A nanobody against a Treponema RelE/ParE family toxin

The starting design was a nanobody modelled against a toxin from a Treponema type II toxin-antitoxin system, possibly a single domain of it. All structures and binding changes here were computed, not measured. Residues are numbered sequentially along each chain, without an antibody numbering scheme.

Target: MEVEKKIHADFFKTEQNNEPVRDFLKALSPEDKKSVGADIMAVEMSWPIGYPMVRKLDTDLWEVRTGISDKRIGRIMFTVSGNTMILLDLFDNCVVE

Starting nanobody: EVQLVESGGGLVQAGGSLRLFCAASGFTFSKAIMAWLRQAPGKRREWVALIDRQGEAYYADSVKDRFTISRDNAKNTVSLQMNSLKPEDTAIYFCARLGDLDDVLWGQGTQVTVSS

The predicted pose of the binder on its target:
């Protein structure tokens, strides 16, 4: 089934050929990957979506809140270029162990 | 078995109201992001409303202030209250569970027809 997405997520590649968000997602369990993926897809589908799911941090810089697991909340920083949601980095703001 | 079953569609006059329901089974509903999408004849499926795990609701501009999405985690249901309906709201409405990139679980859809 095809959904009309407003923007399409892609992974940022650093000058050192690292893909921080991609590497983080690869390390997640299938259930946690699905959870993070759902948060990303919500932004893709509904962009420009706002607070509280997405917060603007600066010109051309946003973050989406993601539930990595029941005890961890992550934030994915992204920018938008054309129709591409470029996933820049992920920060894990541990709430509970 | 994982499934979503929509109901509540029908024929309504412009300016009228309908409430759609979606019954979910086979997964941890409280951890899911749920959405309503619609597909009008000859158009691609577009999002209408989305409700996150915390119950915060988000709407497409075309339906904002007319539609209300809600969820009941005790009954595993998501609903869409549609008020002030317009002929352009005519579509098949789908309940959806968002997943990892490009993985969406869909219901069968329910037809909403708004006559002038």

The nanobody lay across a target helix. Its CDR3 covered the stretch from Lys34 to Met45, while its CDR2 reached Ser35, Asp39 and the loop from Ile49 to Met53. Framework residues met the target's N-terminus and the end of the helix.

1. E56N and L101F came together. Glu56 in CDR2 had rested on target Pro52, and Leu101 in CDR3 on target Ile40. The variant was predicted to stabilize binding and became the baseline. Both new residues kept those partners, although framework Trp47 lost its hydrogen bond to the target Met45 backbone. The larger ring may have filled the space by Ile40 better, but neither substitution was tested alone.

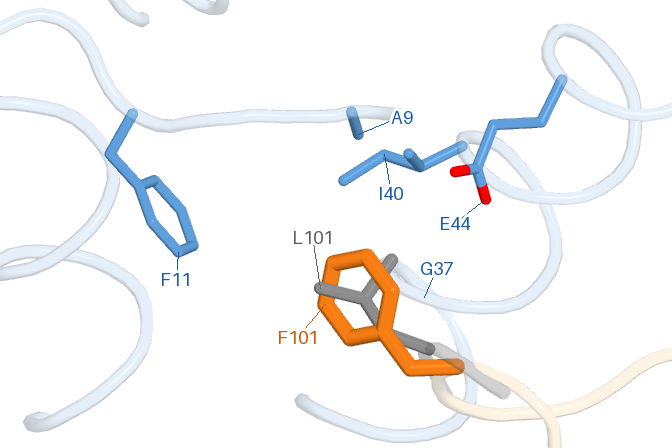
L101F near target Phe11, Gly37 and Ile40, with the old side chain gray, the new one orange and target residues blue. The close-ups each come from a single predicted structure, whose polar contacts are dashed; the text goes by what most predictions agree on, which may be fewer bonds.

2. D52I was paired with Y58W in CDR2. Asp52 had grazed target Met53, while Tyr58 had packed against target Ile49, Pro52 and Met53 and hydrogen-bonded to the Met53 backbone. Predicted binding was greatly diminished. Ile52 now packed on Met53, but Trp58 kept only Ile49 and Pro52. Losing the hydrogen bond was a plausible part of the cost.

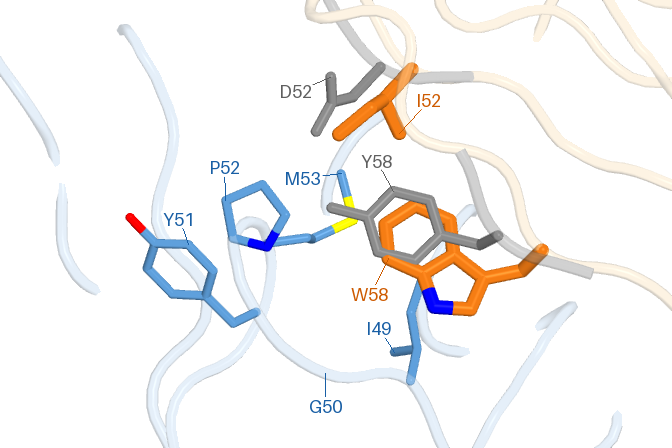
Y58W and D52I beside target Ile49, Pro52 and Met53.

3. Y58S put a small hydroxyl side chain in place of the tyrosine lying against the target loop. The change seemed to hurt in the model. Ser58 only brushed target Ser46, Ile49 and Met53. Serine was probably too short to supply either the ring's packing or its hydrogen bond.

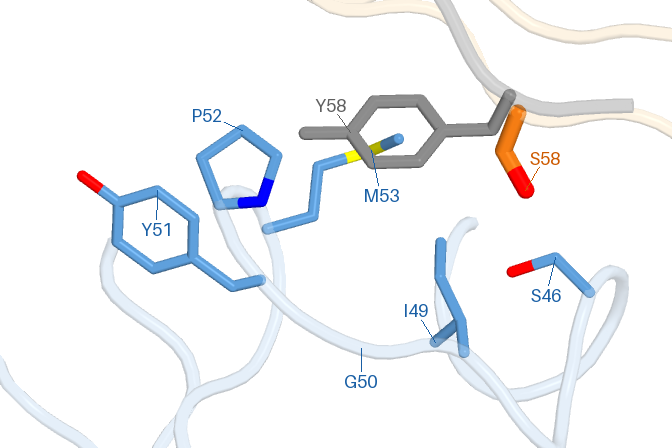
Y58S with target Ser46, Ile49, Pro52 and Met53.

4. D102V replaced a CDR3 aspartate that had no steady target contact. The computed verdict was destabilizing. Val102 hardly reached target Met41. Binder Phe101 gained contacts, but binder Lys31 lost its salt bridge to target Asp70, and Leu37 came off target Met45. The aspartate may have mattered indirectly, through loop shape or charge.

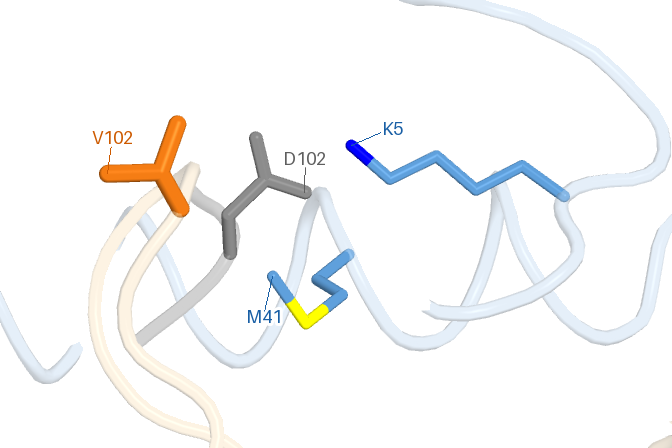
D102V near target Lys5 and Met41.

5. Y58D placed a carboxylate where the tyrosine had met target Ile49, Pro52 and Met53. Modelled binding fell sharply. Asp58 held only Ile49, and new packing by neighboring binder residues did not compensate. A short, charged group presumably suited this largely nonpolar patch poorly.

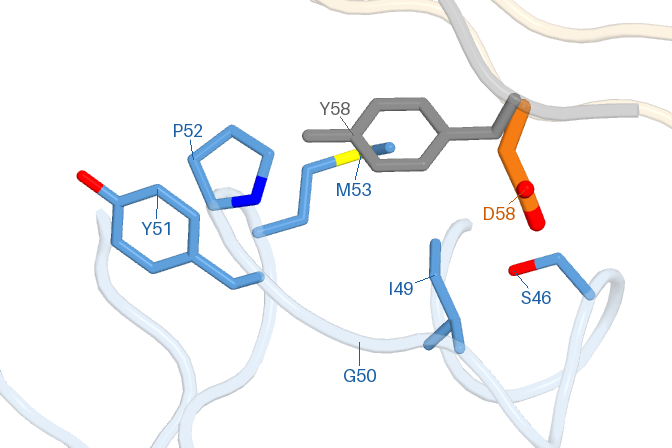
Y58D against the target loop from Ile49 to Met53.

6. R53M was combined with F101Y. Arg53 in CDR2 had formed a salt bridge with target Asp39 and hydrogen bonds to the side chain and backbone of Ser35, while Phe101 had rested on target Ile40. The pair was predicted to hurt badly. The binder's new methionine found no steady partner, and Tyr101 only skimmed target Lys5 and Met41. A polar anchor and a hydrophobic contact had gone together, so either could have been responsible.

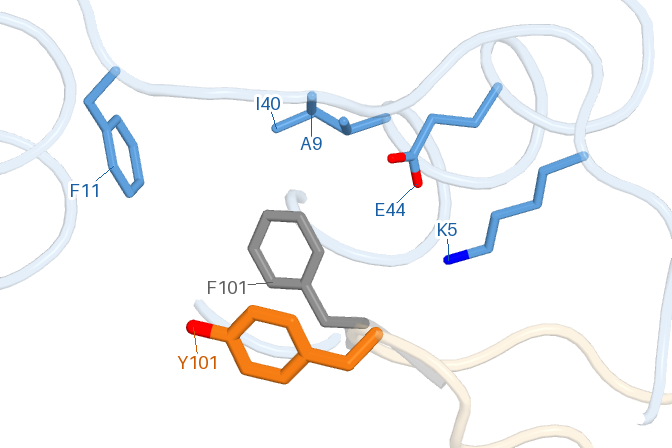
F101Y among target Lys5, Phe11, Ile40 and Glu44.

7. K31G removed the CDR1 lysine that paired with target Asp70. The substitution was computed to be neutral for binding. Gly31 made no steady contact, suggesting that the salt bridge had been worth little, as is common for solvent-exposed ion pairs.

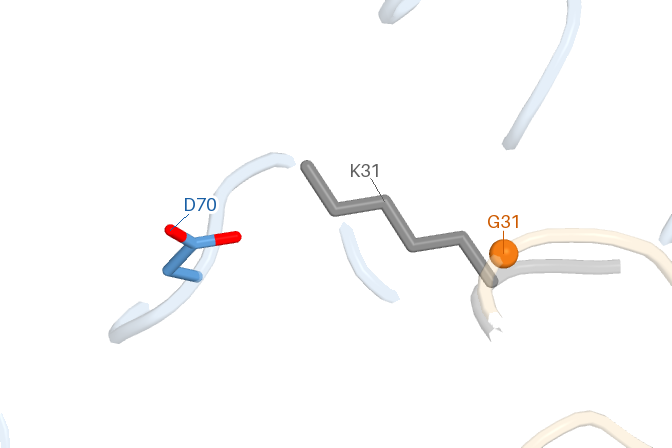
K31G and target Asp70.

8. L98S and D103N both altered CDR3. Leu98 had covered target Ala38, Met41, Ala42 and Met45, whereas Asp103 had just reached target Lys34. Binding was predicted to be diminished. Ser98 still touched Ala38 and hydrogen-bonded to the backbone of both alanines, but left the methionines; Asn103 grazed Met41. Binder Trp47 also came off target Met45. The new hydrogen bonds probably could not repay the lost nonpolar packing.

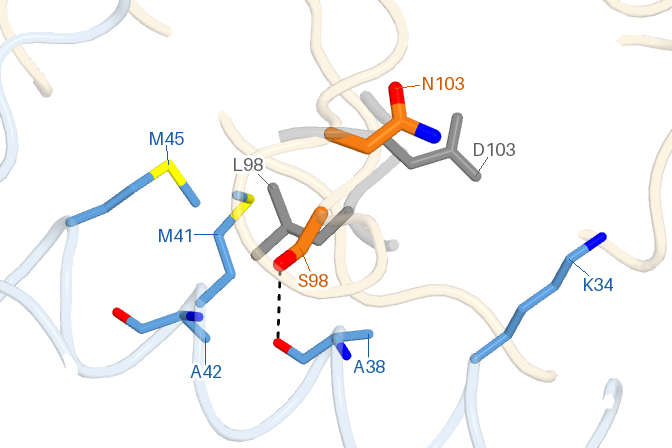
L98S and D103N along target Lys34, Ala38, Met41, Ala42 and Met45.

9. L98P, D102L and D103Y changed the leucine on the target helix and two CDR3 aspartates with little or no contact. In the model, the combination hurt severely. Pro98 kept target Met41 and Met45 but lost both alanines, and neither Leu102 nor Tyr103 found a steady partner. Proline may have distorted the loop, while the other two added hydrophobic surface with nothing to bury it against.

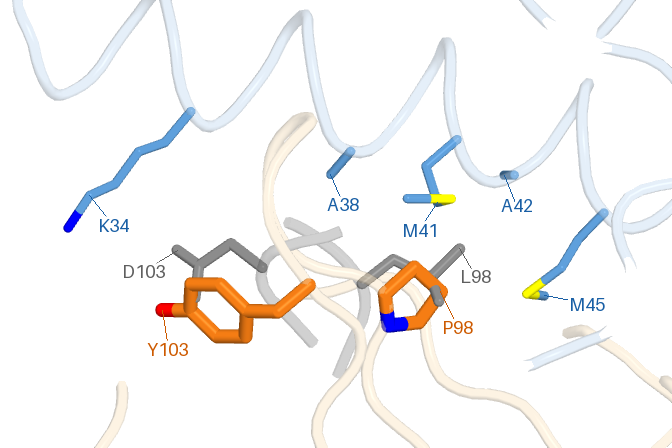
L98P and D103Y near target Lys34, Ala38, Met41 and Met45.

10. G99T was joined by D102G. Gly99 had lightly touched target Lys34, Gly37, Ala38 and Met41, and Asp102 had no steady partner. The variant was predicted to destabilize binding. Thr99 made a backbone hydrogen bond with target Ala38, and Gly102 brushed target Lys5 and Met41. These contacts did not explain the decline, though removing Asp102 had already been costly on its own.

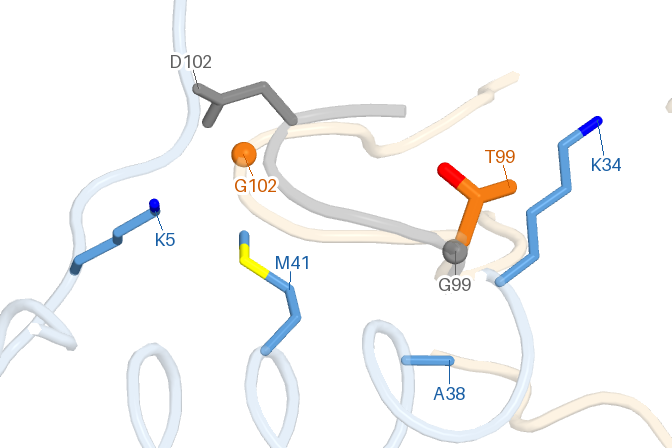
G99T and D102G with target Lys5, Lys34, Ala38 and Met41.

11. K31H exchanged the lysine paired with target Asp70 for histidine. Predicted binding was essentially preserved. His31 had no steady contact, and binder Leu98 slipped off target Ala38. As with glycine, the salt bridge appeared dispensable.

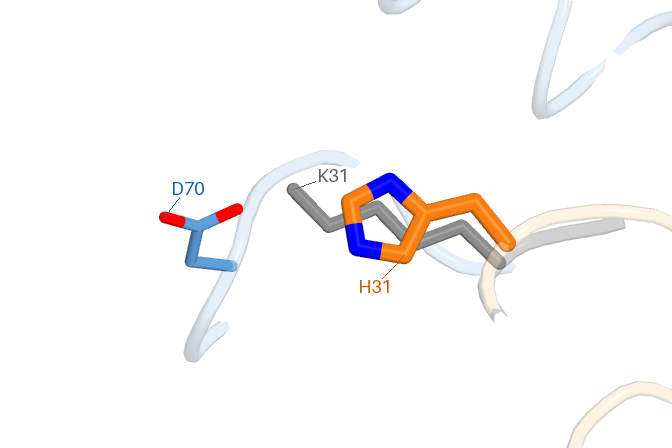
K31H and target Asp70.

12. L50E, Y58R and D102P came together. Leu50 in CDR2 had packed on target Ala42, Tyr58 had held the target loop, and Asp102 had no steady contact. The changes seemed to hurt computed binding greatly. The model could not place the nanobody reliably, so new contacts could not be assigned. Introducing two charges at largely nonpolar sites was a possible cause.

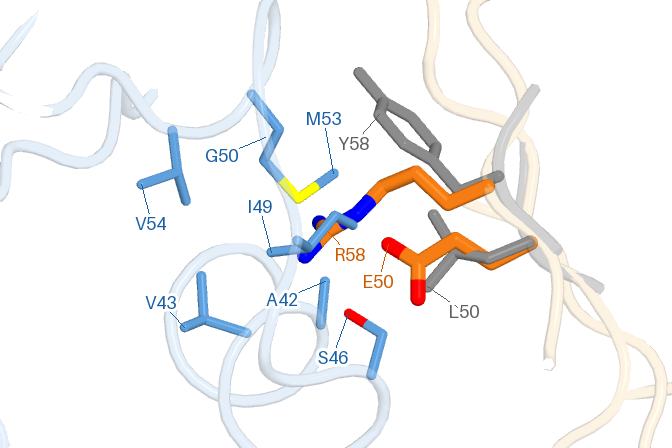
Y58R and L50E laid onto the earlier design's pose, near target Ala42, Ile49 and Met53.

13. Y58F, F101W and V104W changed the residues lying, respectively, against the target loop, target Ile40 and target Met41. The predicted effect was destabilizing. Phe58 kept the tyrosine's packing but lacked its hydrogen bond. Trp101 reached target Phe11, Gly37 and Ile40, and Trp104 reached target Val3, Met41 and Met45. Broader contact was not enough, perhaps because of the missing hydroxyl or crowding by the tryptophans.

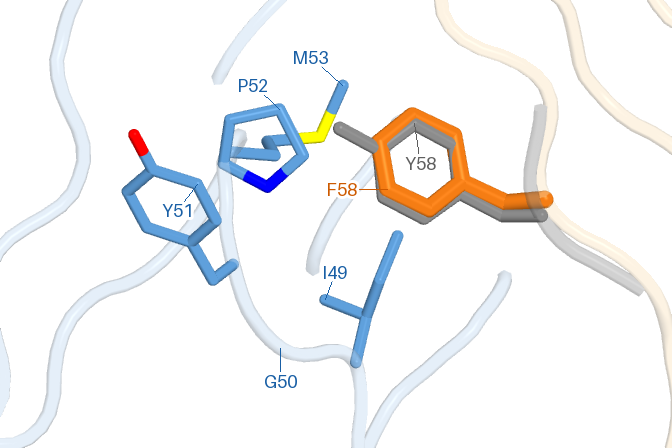
Y58F beside target Ile49, Pro52 and Met53.

14. G99S added a small side chain where CDR3 skimmed target Lys34, Gly37, Ala38 and Met41. Predicted binding was enhanced, and this variant became the baseline. Ser99 itself only grazed Lys34 and Ala38, but binder Phe101 gained target Leu25 and Gly37. Binder Leu98 left Ala38, and Asp102 approached the like-charged target Glu44. Serine may have steadied the loop, since similar Phe101 contacts had also appeared in variants that fared worse.

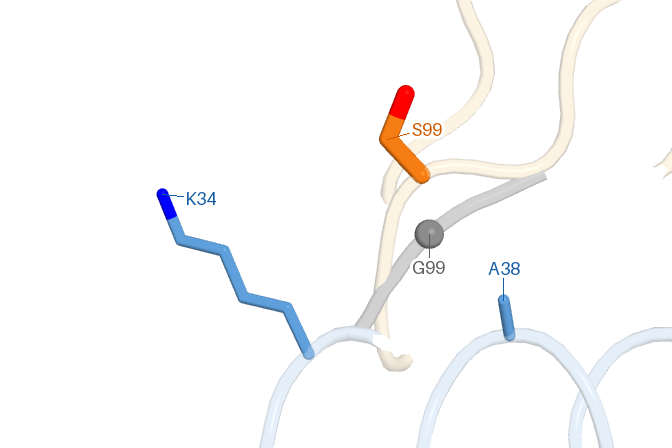
G99S next to target Lys34 and Ala38.

15. I33E was paired with Y58W. Ile33 in CDR1 had packed on target Ala38 and Asp39, and Tyr58 on the target loop. The pair was predicted to hurt heavily. No dependable binding arrangement emerged. Glu33 might have been repelled by Asp39, and Trp58 had already featured in a poor variant.

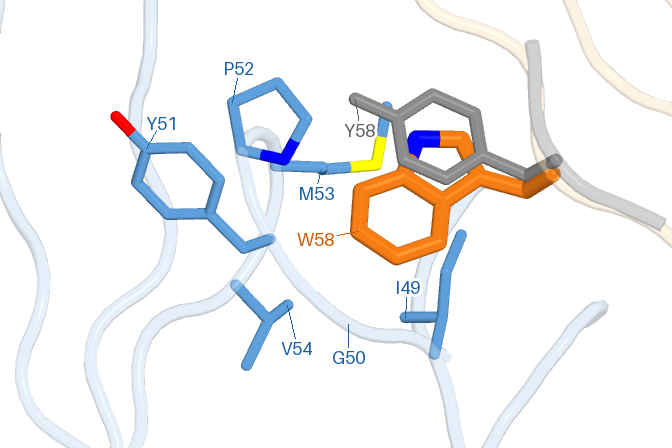
Y58W laid onto the earlier design's pose, beside target Ile49, Pro52 and Met53.

16. Y58R alone replaced the tyrosine contacting target Ile49, Pro52 and Met53. It was computed to be strongly destabilizing. Arg58 kept Ile49 and hydrogen-bonded to the target Tyr51 backbone, but gave up Pro52 and Met53. A different hydrogen bond apparently could not stand in for the ring's fit.

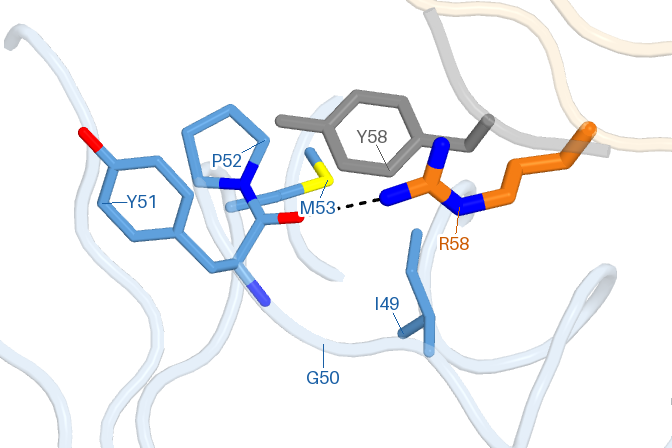
Y58R with target Ile49, Tyr51, Pro52 and Met53.

17. I33D replaced the isoleucine resting on target Ala38 and Asp39. Expected binding was much diminished. The nanobody's position again became uncertain. As with glutamate, the likely trouble was exchanging nonpolar packing for a negative charge beside Asp39.

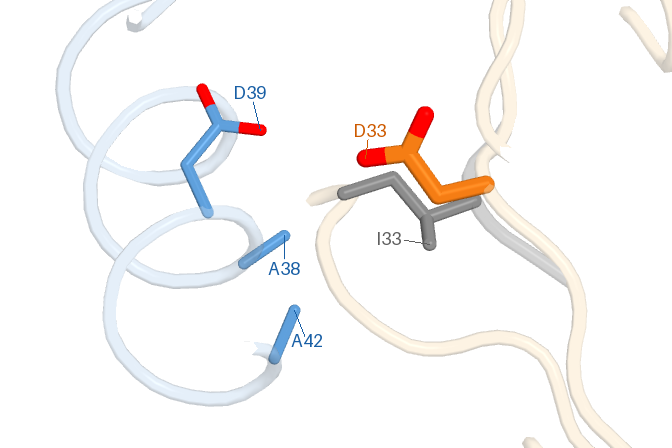
I33D laid onto the earlier design's pose, near target Ala38, Asp39 and Ala42.

18. A32H, D100G and V104I came together. Ala32 in CDR1 had no steady contact; in CDR3, Asp100 had packed on target Lys34, and Val104 had only brushed target Val3 and Met41. The changes seemed to help predicted binding, giving a new baseline. His32 found no steady partner, Gly100 lay lightly along the helix, and Ile104 packed on Met41. Binder Lys31 switched from target Asp70 to Glu31, and framework Arg45 gained a backbone hydrogen bond with target Glu2, while binder Ile33 and Leu50 lost their alanine contacts. CDR3 may have seated better, though no single substitution could be credited.

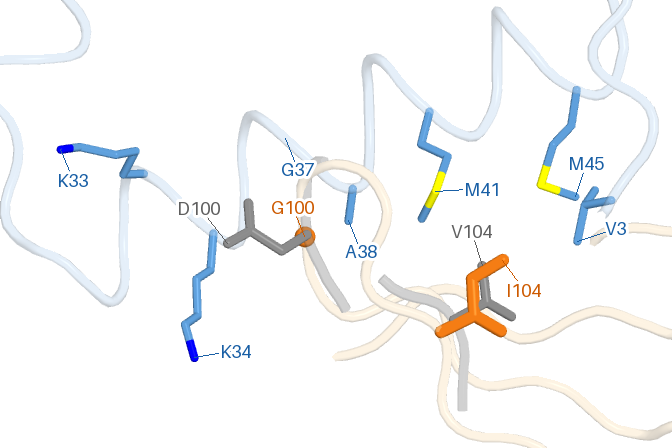
D100G and V104I with target Val3, Lys34, Ala38 and Met41.

19. N56H, Y58E and L98Y were combined. Asn56 had touched target Pro52, Tyr58 had held the target loop, and Leu98 had covered target Met41, Ala42 and Met45. The modelled verdict was destabilizing. His56 kept Pro52, Glu58 kept only Ile49, and Tyr98 traded Met45 for Ala38. Losing Tyr58 was the likeliest cause, given its other replacements.

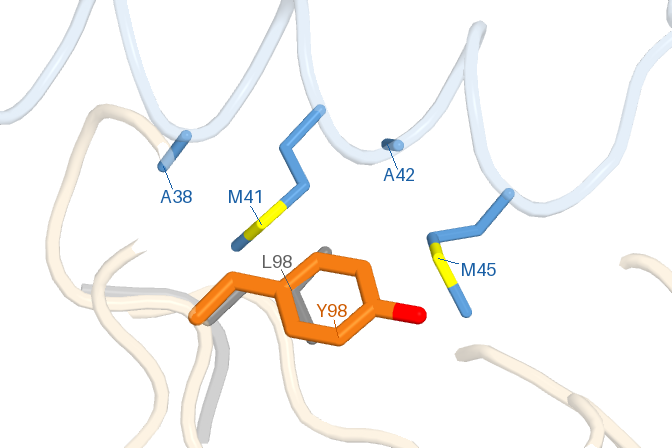
L98Y against target Ala38, Met41, Ala42 and Met45.

The best design was variant 18, carrying A32H, E56N, G99S, D100G, L101F and V104I. It was predicted to bind far better than the start, with a confidently modelled interface.

Final nanobody: EVQLVESGGGLVQAGGSLRLFCAASGFTFSKHIMAWLRQAPGKRREWVALIDRQGNAYYADSVKDRFTISRDNAKNTVSLQMNSLKPEDTAIYFCARLSGFDDILWGQGTQVTVSS

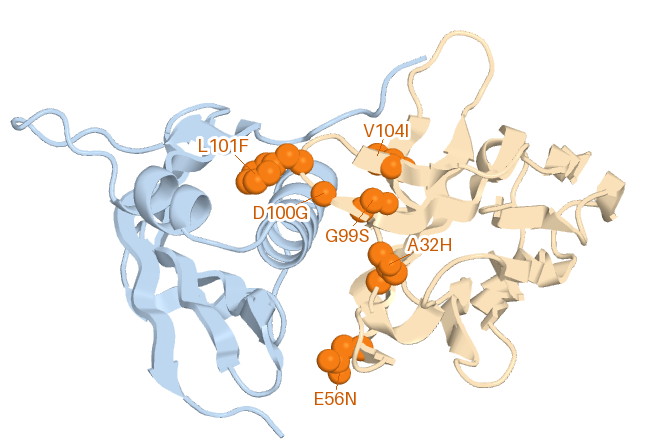
The final complex, with the target pale blue, the binder pale orange and side chains that differ from the start as orange spheres.

The predictions favored nonpolar cover for the target helix: binder Leu98 over Met41, Ala42 and Met45, Phe101 against Leu25, Gly37 and Ile40, and Ile104 on Met41, with small residues at binder positions 99 and 100. The target's Ile49 to Met53 loop preferred Tyr58, which offered both a ring and a hydrogen bond; every variant replacing it fared worse. Binder Arg53 looked worth keeping opposite target Ser35 and Asp39, although it was never changed alone. The framework contacts with the target's N-terminus, Met45 and Ser46 were not directly tested.

The predictions argued against acids at binder position 33, charges at 58, and serine or proline at 98, the last two tried only in combinations. They also favored keeping Asp102, which ended in a salt bridge with target Lys5 despite lying near Glu44. Binder position 31, by contrast, tolerated both replacements tried.